Editing a nanobody against a bacterial CoA-binding domain-containing protein

The target, a bacterial CoA-binding domain-containing protein: MNFFFEPKGIAVVGATPEPYTGGRFLVSNLTLGYNGPIYPVNPKYNEVLGLKCYPRVSDIEGPLDLALIFVPAQAVPQVLEDCITKGVCGAIVESSGFAEVGPKGKALQDQCLDIARKGRLRIWGPNCMGFIDTSRES

The starting nanobody, numbered sequentially rather than by an antibody scheme: QVQLQESGGGLVQAGGSLRLSCAASGSISSLYSLTWYRQAPGKQREWVATMASSGRAIYASSVEGRFTLSRDNAKNTVYLQMNSLKPEDTAVYYCNLVQDWDDYWGQGTQVTVSS

The predicted pose of the binder on its target:
């Protein structure tokens, strides 16, 4: 859990240079209050607010513990797989469109939870994705 | 724009096998992922299996060991080999492709497993 409170690096997945967007706002706020490296991730941009922007989480070079995910819900499974490939410790899923929107969102949530569990990735989300502790081999 | 076409569905006896195909056409990235979902009448949509862009295959527990994903990159086609089929596998199977955070859906193919 130390990575959550003291991450060695943070990926902002869904970051954008567009004014008045959540992704830009989060990158700006992290720059002001967080001392570690910040990695914007968006396949549509090369740079966000002066920071190199990576097309995928798995492309990031440098220390990385935590991913903050703001992409469309249907794209979240792919982002989680990238996080697993990169060896990210945990992900906070801020995207909506999961179980709270009905059966289609439930199927997507089940997919994401199974991916995270099997890949030993801890995930949290405001959409009741919950806390999955997959780190133990005991 | 991406178009998806599922094929390979049909009627099969319990214990039998089918191979579904999801062929993608249009502007296809080399780094797409493809997921199979299924939905039986009156039931909720269920996640079945995902072929990640890395080539890693992930399966729902209800099908693991019985279903196998494979990919033919030259044809932009993902296959779902379904073995040891059960009546509970009866559903319309849909493929979903994600690239660059955009998603695309096929129209579905019917699989019916008789007892």
């Amino acid at each position: 859990m130390n990575f959550f409170f003291e991450p060695k690096g943070i990926a902002v997945v869904g970051a954008t240079p567009e004014p008045y967007t959540g992704g830009r706002f989060l990158v700006s706020n992290l720059t002001l209050g967080y001392n570690g490296p910040i990695y914007p991730v968006n396949p549509k941009y090369n740079e966000v607010l002066g920071l190199k922007c990576y097309p995928r989480v798995s492309d990031i070079e440098g220390p990385l513990d935590l991913a903050l995910i703001f992409v469309p819900a249907q794209a979240v499974p792919q982002v989680l797989e990238d996080c697993i490939t990169k060896g990210v410790c945990g992900a906070i899923v801020e995207s909506s469109g999961f179980a709270e929107v009905g059966p289609k969102g439930k199927a997507l949530q089940d997919q994401c939870l199974d991916i995270a569990r099997k890949g030993r990735l801890r995930i949290w989300g405001p959409n009741c994705m919950g806390f999955i502790d997959t780190s133990r081999e005991s | 724009q991406v178009q998806l076409q599922e094929s390979g569905g049909g009627l099969v006896q319990a214990g039998g096998s089918l191979r579904l195909s999801c062929a993608a056409s249009g502007s296809i990235s080399s780094l797409y992922s493809l997921t199979w979902y299924r939905q039986a009448p009156g039931k909720q949509r269920e996640w079945v299996a995902t072929m990640a862009s890395s080539g890693r295959a992930i399966y729902a527990s209800s099908v693991e060991g019985r279903f196998t994903l494979s990919r033919d990159n030259a044809k932009n086609t993902v296959y779902l080999q379904m073995n040891s089929l059960k009546p509970e596998d009866t559903a319309v199977y849909y493929c979903n492709l994600v690239q660059d955070w955009d998603d695309y859906w096929g129209q579905g193919t019917q699989v019916t497993v008789s007892s």

All structures and binding effects described here are computed predictions, and none has been measured.

1. What happens when the starting nanobody takes asparagine in place of Ala52 in CDR2 and leucine in place of Trp101 in CDR3? Result: The candidate is far inferior by the score. In the parent, the best design so far, Ala52 rests against target Glu81, while Trp101 covers a patch that includes target Val13, Pro43, Val71 and Ala75. The candidate has no reliable placement on the target, and either edit could be responsible.

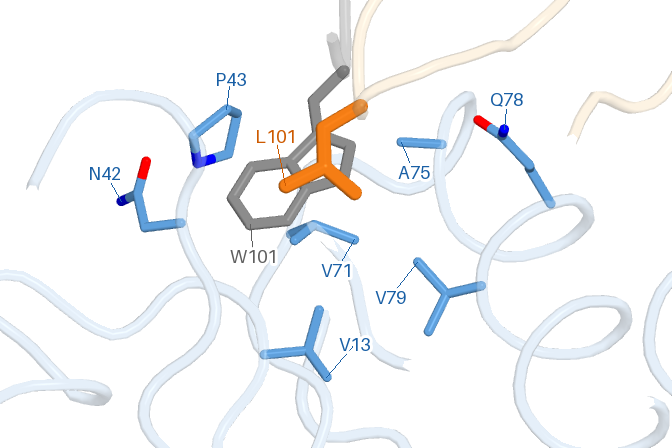
Leucine in place of Trp101 near target Val13, Pro43, Val71 and Ala75, with the old side chain gray, the new one orange and target residues blue. Only one of the repeated predictions is pictured each time, with dashes for its possible hydrogen bonds; the text counts only contacts that most of the models share.

2. How does phenylalanine in place of Trp101 fare alone? Result: It is predicted to bind more tightly and becomes the parent. The smaller ring gives up target Gly14 and Val41 but keeps Val13, Asn42, Pro43, Val71 and Ala75. A single nonpolar ring may fit this largely hydrophobic patch more comfortably, even though it touches less of it.

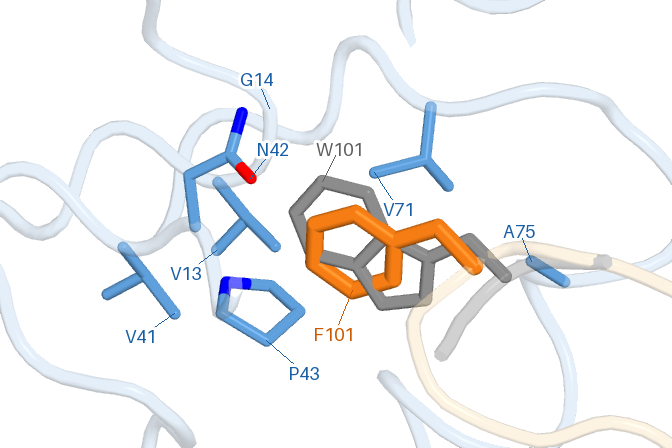
Phenylalanine in place of Trp101, with target Val13, Asn42, Pro43, Val71 and Ala75.

3. What comes of glycine in place of Ser53 and alanine in place of Arg56, both in CDR2? Result: The predicted effect is strongly negative. The parent's Ser53 hydrogen-bonds to the target's Arg56, and the binder's own Arg56 forms a salt bridge with target Glu81. Neither replacement can supply those side-chain interactions, which may be why the modelled complex becomes uncertain.

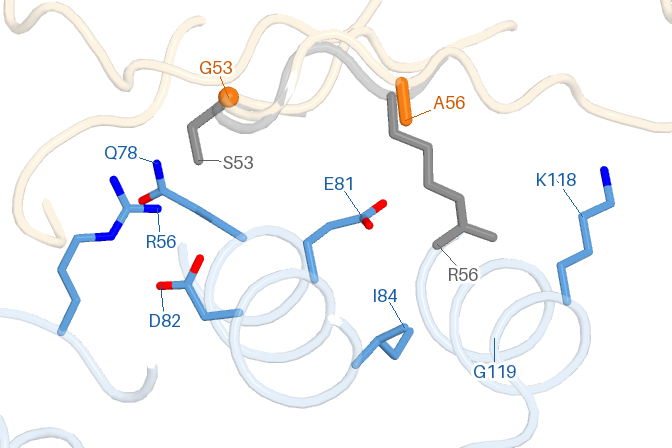
Glycine in place of Ser53 and alanine in place of binder Arg56, with target Arg56, Gln78 and Glu81.

4. How does the calculation treat histidine in place of Ser33 in CDR1? Result: It is heavily disfavored. Ser33 only grazes target Gln78, whereas histidine lies against Pro77, Gln78 and Glu81, and the backbone of binder Leu31 gains a hydrogen bond to Gln78. These added contacts do not explain the loss, though the ring may be too bulky so close to the target helix.

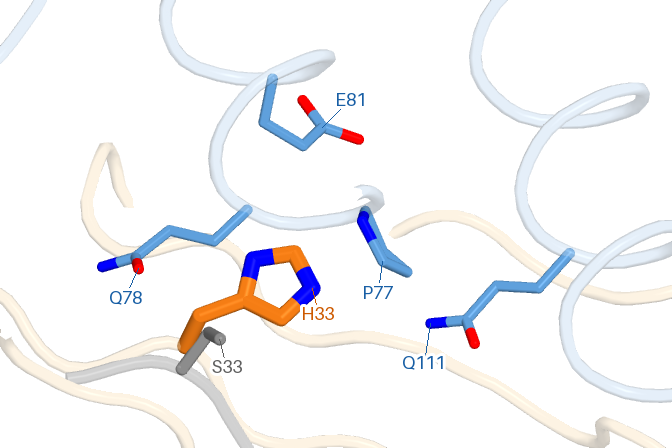
Histidine in place of Ser33, with target Pro77, Gln78 and Glu81.

5. What follows from threonine in place of Ile58 in CDR2, with tryptophan in place of Phe101? Result: Binding is predicted to be much weaker. The parent's Ile58 lies against target Glu81 and Ile115, and Phe101 occupies the hydrophobic patch. The candidate has no dependable binding position. Tryptophan is already known to score below phenylalanine, and threonine offers less nonpolar surface than isoleucine, so both may contribute.

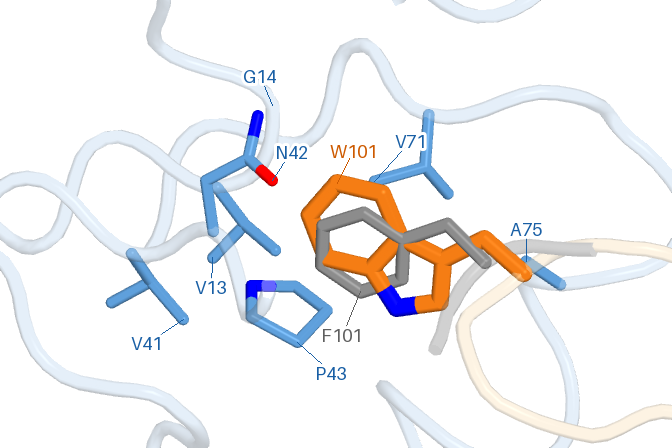
Tryptophan in place of Phe101, with target Val13, Pro43, Val71 and Ala75.

6. What is the effect of glutamine in place of Asn96 in CDR3? Result: By the score, the candidate is far inferior. Asn96 both touches and hydrogen-bonds to target Gln74. Glutamine carries the same amide one carbon farther out, yet no convincing complex emerges. The position seems to depend on the reach of the side chain as well as its chemistry.

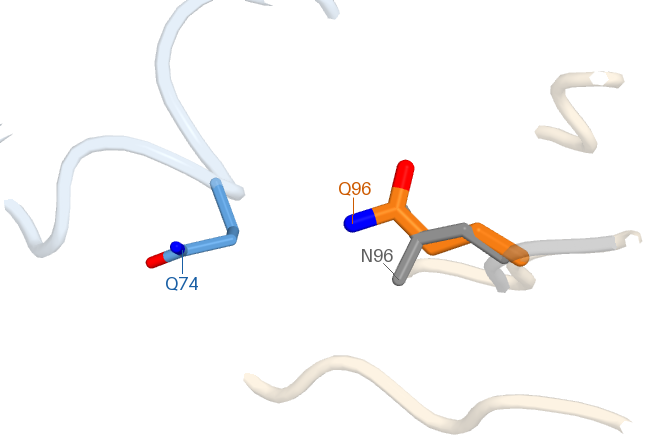
Glutamine in place of Asn96, with target Gln74.

7. Where do threonine in place of binder Arg56 and aspartate in place of Asn96 leave the design? Result: The calculation strongly disfavors the pair. Threonine cannot form the salt bridge to target Glu81. Aspartate matches asparagine's size, but brings a negative charge and no side-chain hydrogen to donate to target Gln74. The candidate's placement is uncertain, and the two effects cannot be separated.

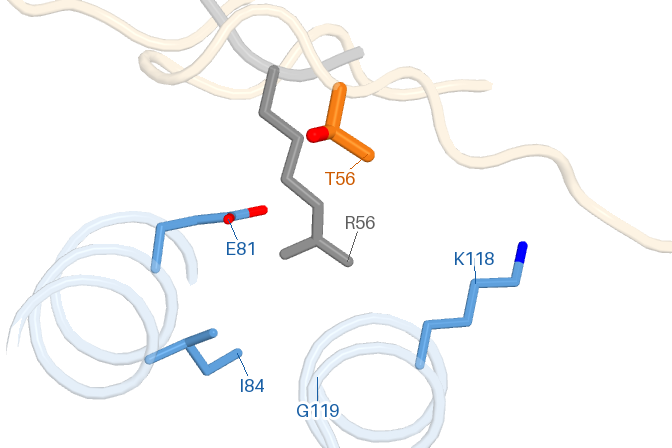
Threonine in place of binder Arg56, with target Glu81, Ile84 and Lys118.

8. How does the design respond to asparagine in place of Phe101? Result: It is predicted to bind more weakly. Asparagine still meets target Pro43 and Val71 but loses Val13, Asn42 and Ala75. Elsewhere, the backbone of binder Leu31 gains a hydrogen bond to target Gln78, and binder Ile58 reaches target Lys118. These gains apparently cannot make up for a small polar group on a hydrophobic patch.

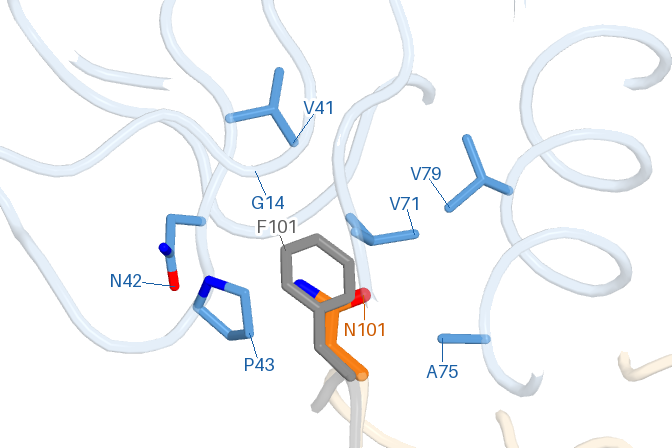
Asparagine in place of Phe101, with target Asn42, Pro43, Val71 and Ala75.

9. What about threonine in place of Val98 and tryptophan in place of Phe101, both in CDR3? Result: The predicted effect is negative and large. The parent's Val98 nestles against target Gln74, Ala75 and Gln78, and its backbone hydrogen-bonds to Gln78. The candidate has no trustworthy binding position. Trading a valine methyl for a hydroxyl may spoil that fit, but the less favored tryptophan clouds the comparison.

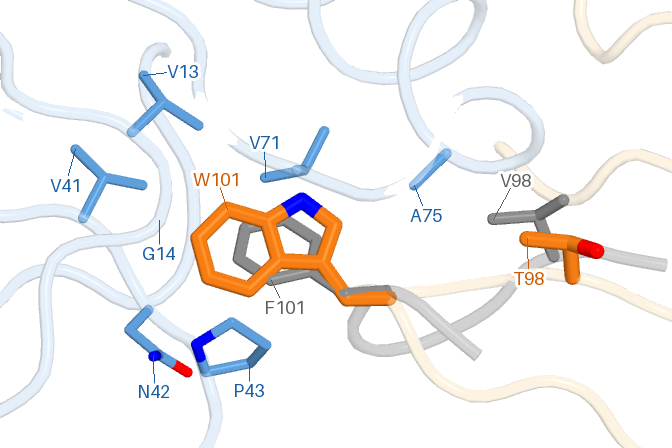
Threonine in place of Val98 and tryptophan in place of Phe101, with target Val13, Pro43, Val71 and Ala75.

10. What do lysine in place of Leu31 and threonine in place of Ser33 do in CDR1? Result: The candidate is superior by the score, and both edits pass into the new parent. Lys31 keeps leucine's contact with target Arg56 and adds backbone hydrogen bonds to that residue and Gln78. Where serine only brushes Gln78, Thr33 sits against it and forms a hydrogen bond. Binder Trp105 also meets target Gln74. Threonine may add just enough bulk to seat its hydroxyl, although neither edit can be credited alone.

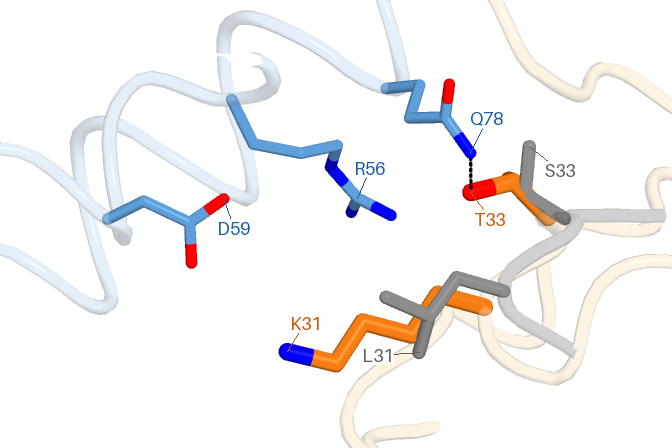
Lysine in place of Leu31 and threonine in place of Ser33, with target Arg56, Asp59 and Gln78.

11. How do valine in place of Thr50 and serine in place of Ala52, both in CDR2, compare with the parent? Result: They are predicted to bind far more weakly. Thr50 hydrogen-bonds to target Gln111, while valine, similar in shape but without a hydroxyl, hardly meets it. Ser52 keeps alanine's contact with target Glu81. The lost hydrogen bond is the visible change, but serine may carry a cost too.

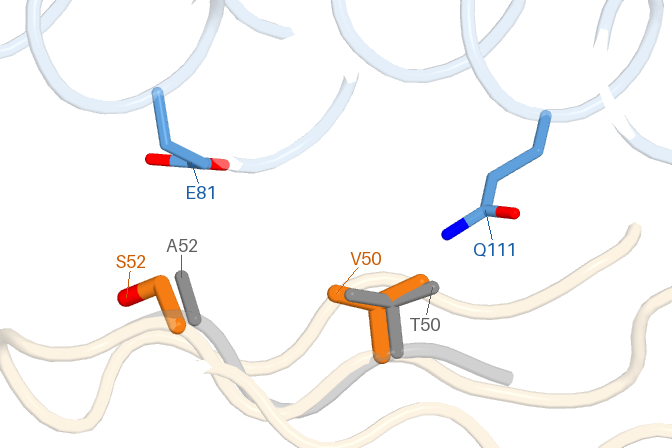
Valine in place of Thr50 and serine in place of Ala52, with target Glu81 and Gln111.

12. What happens with asparagine in place of Tyr32 in CDR1 and asparagine in place of Ala52? Result: This candidate is strongly disfavored by the calculation, which cannot place it with confidence. The parent's Tyr32 only skims target Gln78, and Ala52 lies against Glu81. Every larger residue tried at 52 accompanies a steep decline, which suggests little room there, but each comes with a second edit.

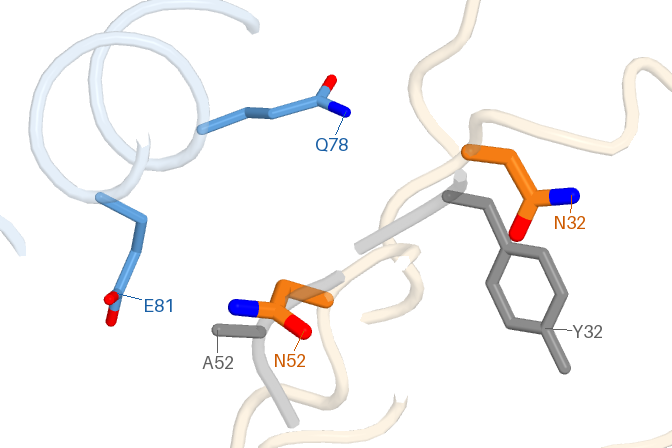
Asparagine in place of both Tyr32 and Ala52, with target Gln78 and Glu81.

13. What is the outcome of leucine in place of Ala57 in CDR2 and alanine in place of Asp103 in CDR3? Result: The predicted effect is positive, and the parent now carries both edits. Neither residue at 57 makes lasting contact with the target. Ala103 touches target Gln74 as aspartate does, and framework Arg45 gains contact with target Pro103. Removing a charge from the interface may ease the cost of shedding water, but the contacts do not settle which edit helps.

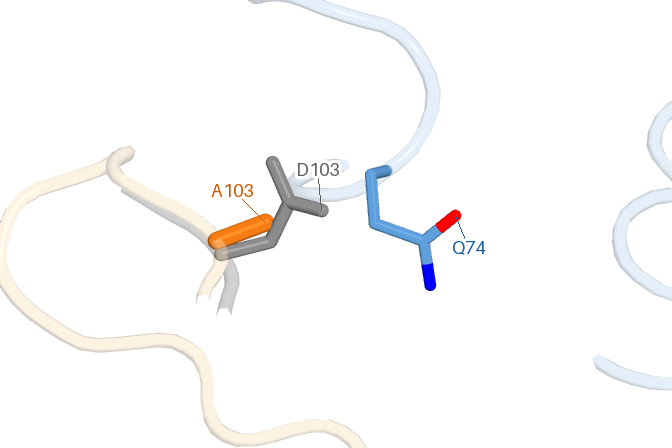
Alanine in place of Asp103, with target Gln74.

14. What does serine in place of Thr35 in CDR1 change? Result: Predicted binding is weaker. Serine keeps the hydrogen bond to target Gln111, but other contacts shift. Binder Tyr37 loses its hydrogen bond to target Gln74 while binder Trp105 gains one, and binder Arg45 leaves target Pro103 and Ala107. Threonine's methyl may help hold this face of the nanobody in position.

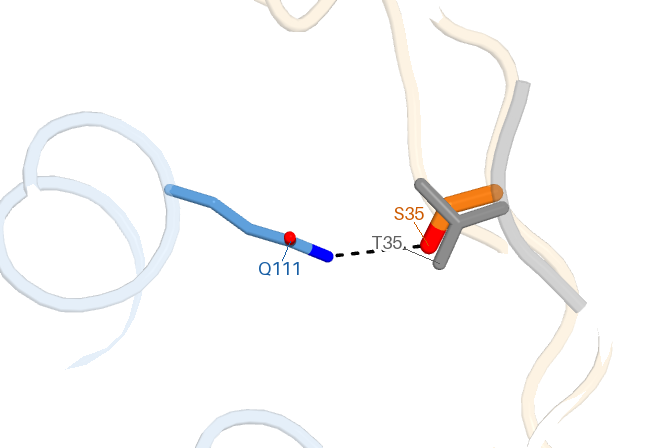
Serine in place of Thr35, with target Gln111.

15. How does a candidate with serine in place of Thr33 and tyrosine in place of Phe101 fare? Result: It is inferior by the score. Serine loses the hydrogen bond and close contact with target Gln78. Tyrosine keeps most of the hydrophobic patch, including target Val79, but exchanges Asn42 for Gln78, while binder Val98 loses target Gln74. The weaker contact at 33 is a plausible cause, and the added hydroxyl at 101 may also matter.

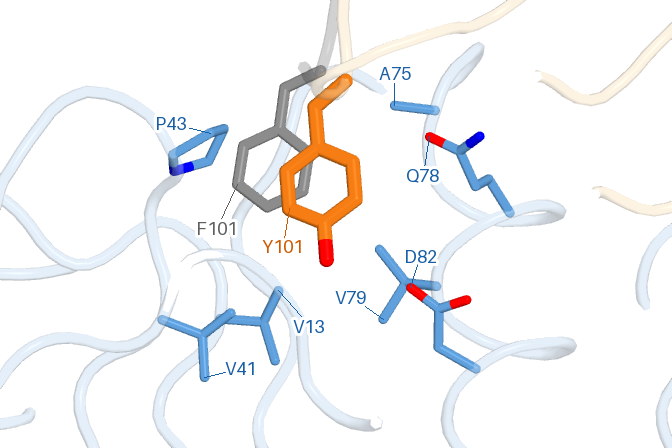
Tyrosine in place of Phe101, with target Val13, Pro43, Ala75, Gln78 and Val79.

16. What does threonine in place of Ile58 do as the only edit? Result: The calculation disfavors it. Isoleucine presses against target Glu81 and Ile115, whereas threonine makes only glancing contact with these and with Asp114 and Lys118. Binder Arg45 also loses target Pro103. A longer, nonpolar side chain appears better able to span these two target helices.

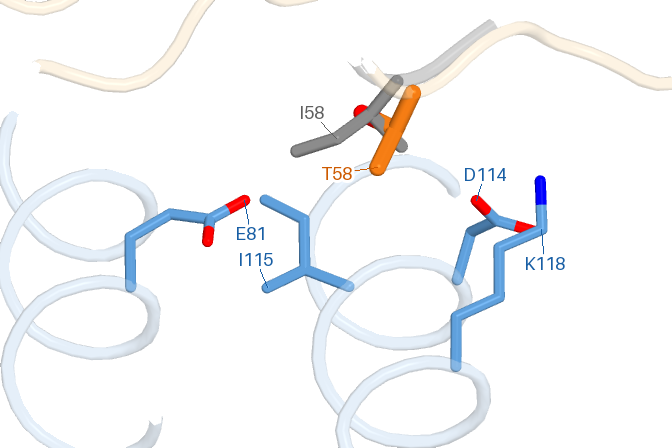
Threonine in place of Ile58, with target Glu81, Asp114, Ile115 and Lys118.

17. What comes of isoleucine in place of binder Arg56 and tryptophan in place of Tyr59, both in CDR2? Result: Much weaker binding is predicted. Isoleucine loses the salt bridge to target Glu81 and finds no steady partner. Trp59 lacks the backbone hydrogen bond that Tyr59 makes to target Lys118, and only grazes Asp114 and Lys118. Both losses probably matter, though neither is tested alone.

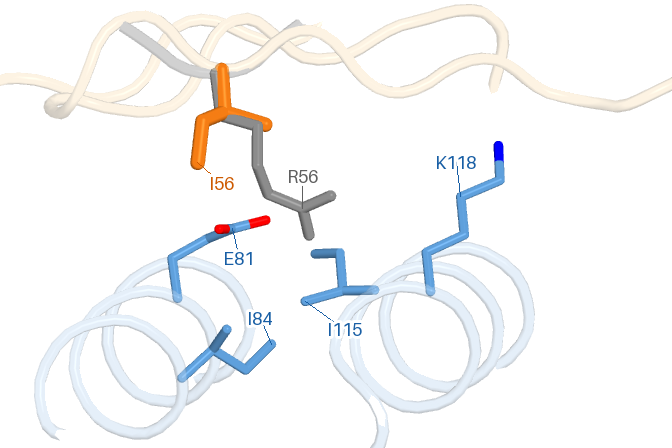
Isoleucine in place of binder Arg56, with target Glu81, Ile84, Ile115 and Lys118.

The best design overall is candidate 13, which combines Lys31, Thr33, Leu57, Phe101 and Ala103. It is far superior to the starting nanobody by the score, and its interface is predicted with confidence.

Its sequence: QVQLQESGGGLVQAGGSLRLSCAASGSISSKYTLTWYRQAPGKQREWVATMASSGRLIYASSVEGRFTLSRDNAKNTVYLQMNSLKPEDTAVYYCNLVQDFDAYWGQGTQVTVSS

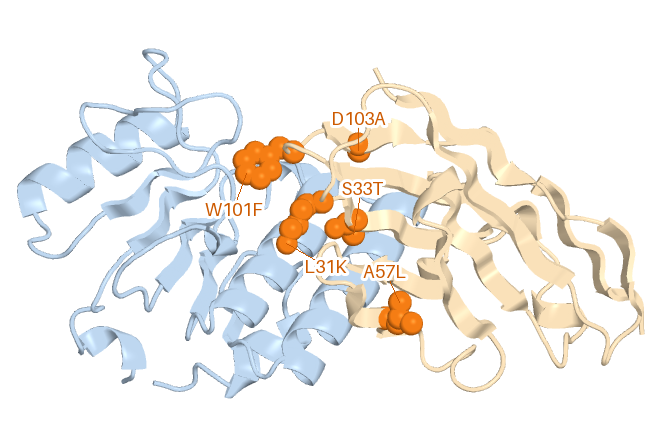
The whole final complex, with the target pale blue, the binder pale orange and the side chains that differ from the start shown as orange spheres.

On the target's hydrophobic patch of Val13, Pro43, Val71, Ala75 and Val79, the predictions favor phenylalanine at binder position 101 over both the larger tryptophan and the polar asparagine. They also favor isoleucine at 58, against target Glu81 and Ile115.

The target's helical glutamines call for polar partners of the proper size. Gln111 hydrogen-bonds to binder Thr35, Tyr37 and Thr50, Gln74 to Tyr37 and Asn96, and Gln78 to Thr33 and the backbone of Val98. Around target Glu81, the favored designs keep a positively charged Arg56 and a small Ala52, with Ser53 and Tyr59 hydrogen-bonding to target Arg56 and Lys118, respectively. The evidence for these four binder positions, and for 50 and 98, comes only from paired edits, as does that for Lys31, Thr33, Leu57 and Ala103.

The predictions argue against a bulky ring at 33, a longer amide at 96, trimming Thr35 or Ile58, and giving up the salt bridge to Glu81. On this target they favor side chains that fit closely, and extra contacts alone do not make a design better.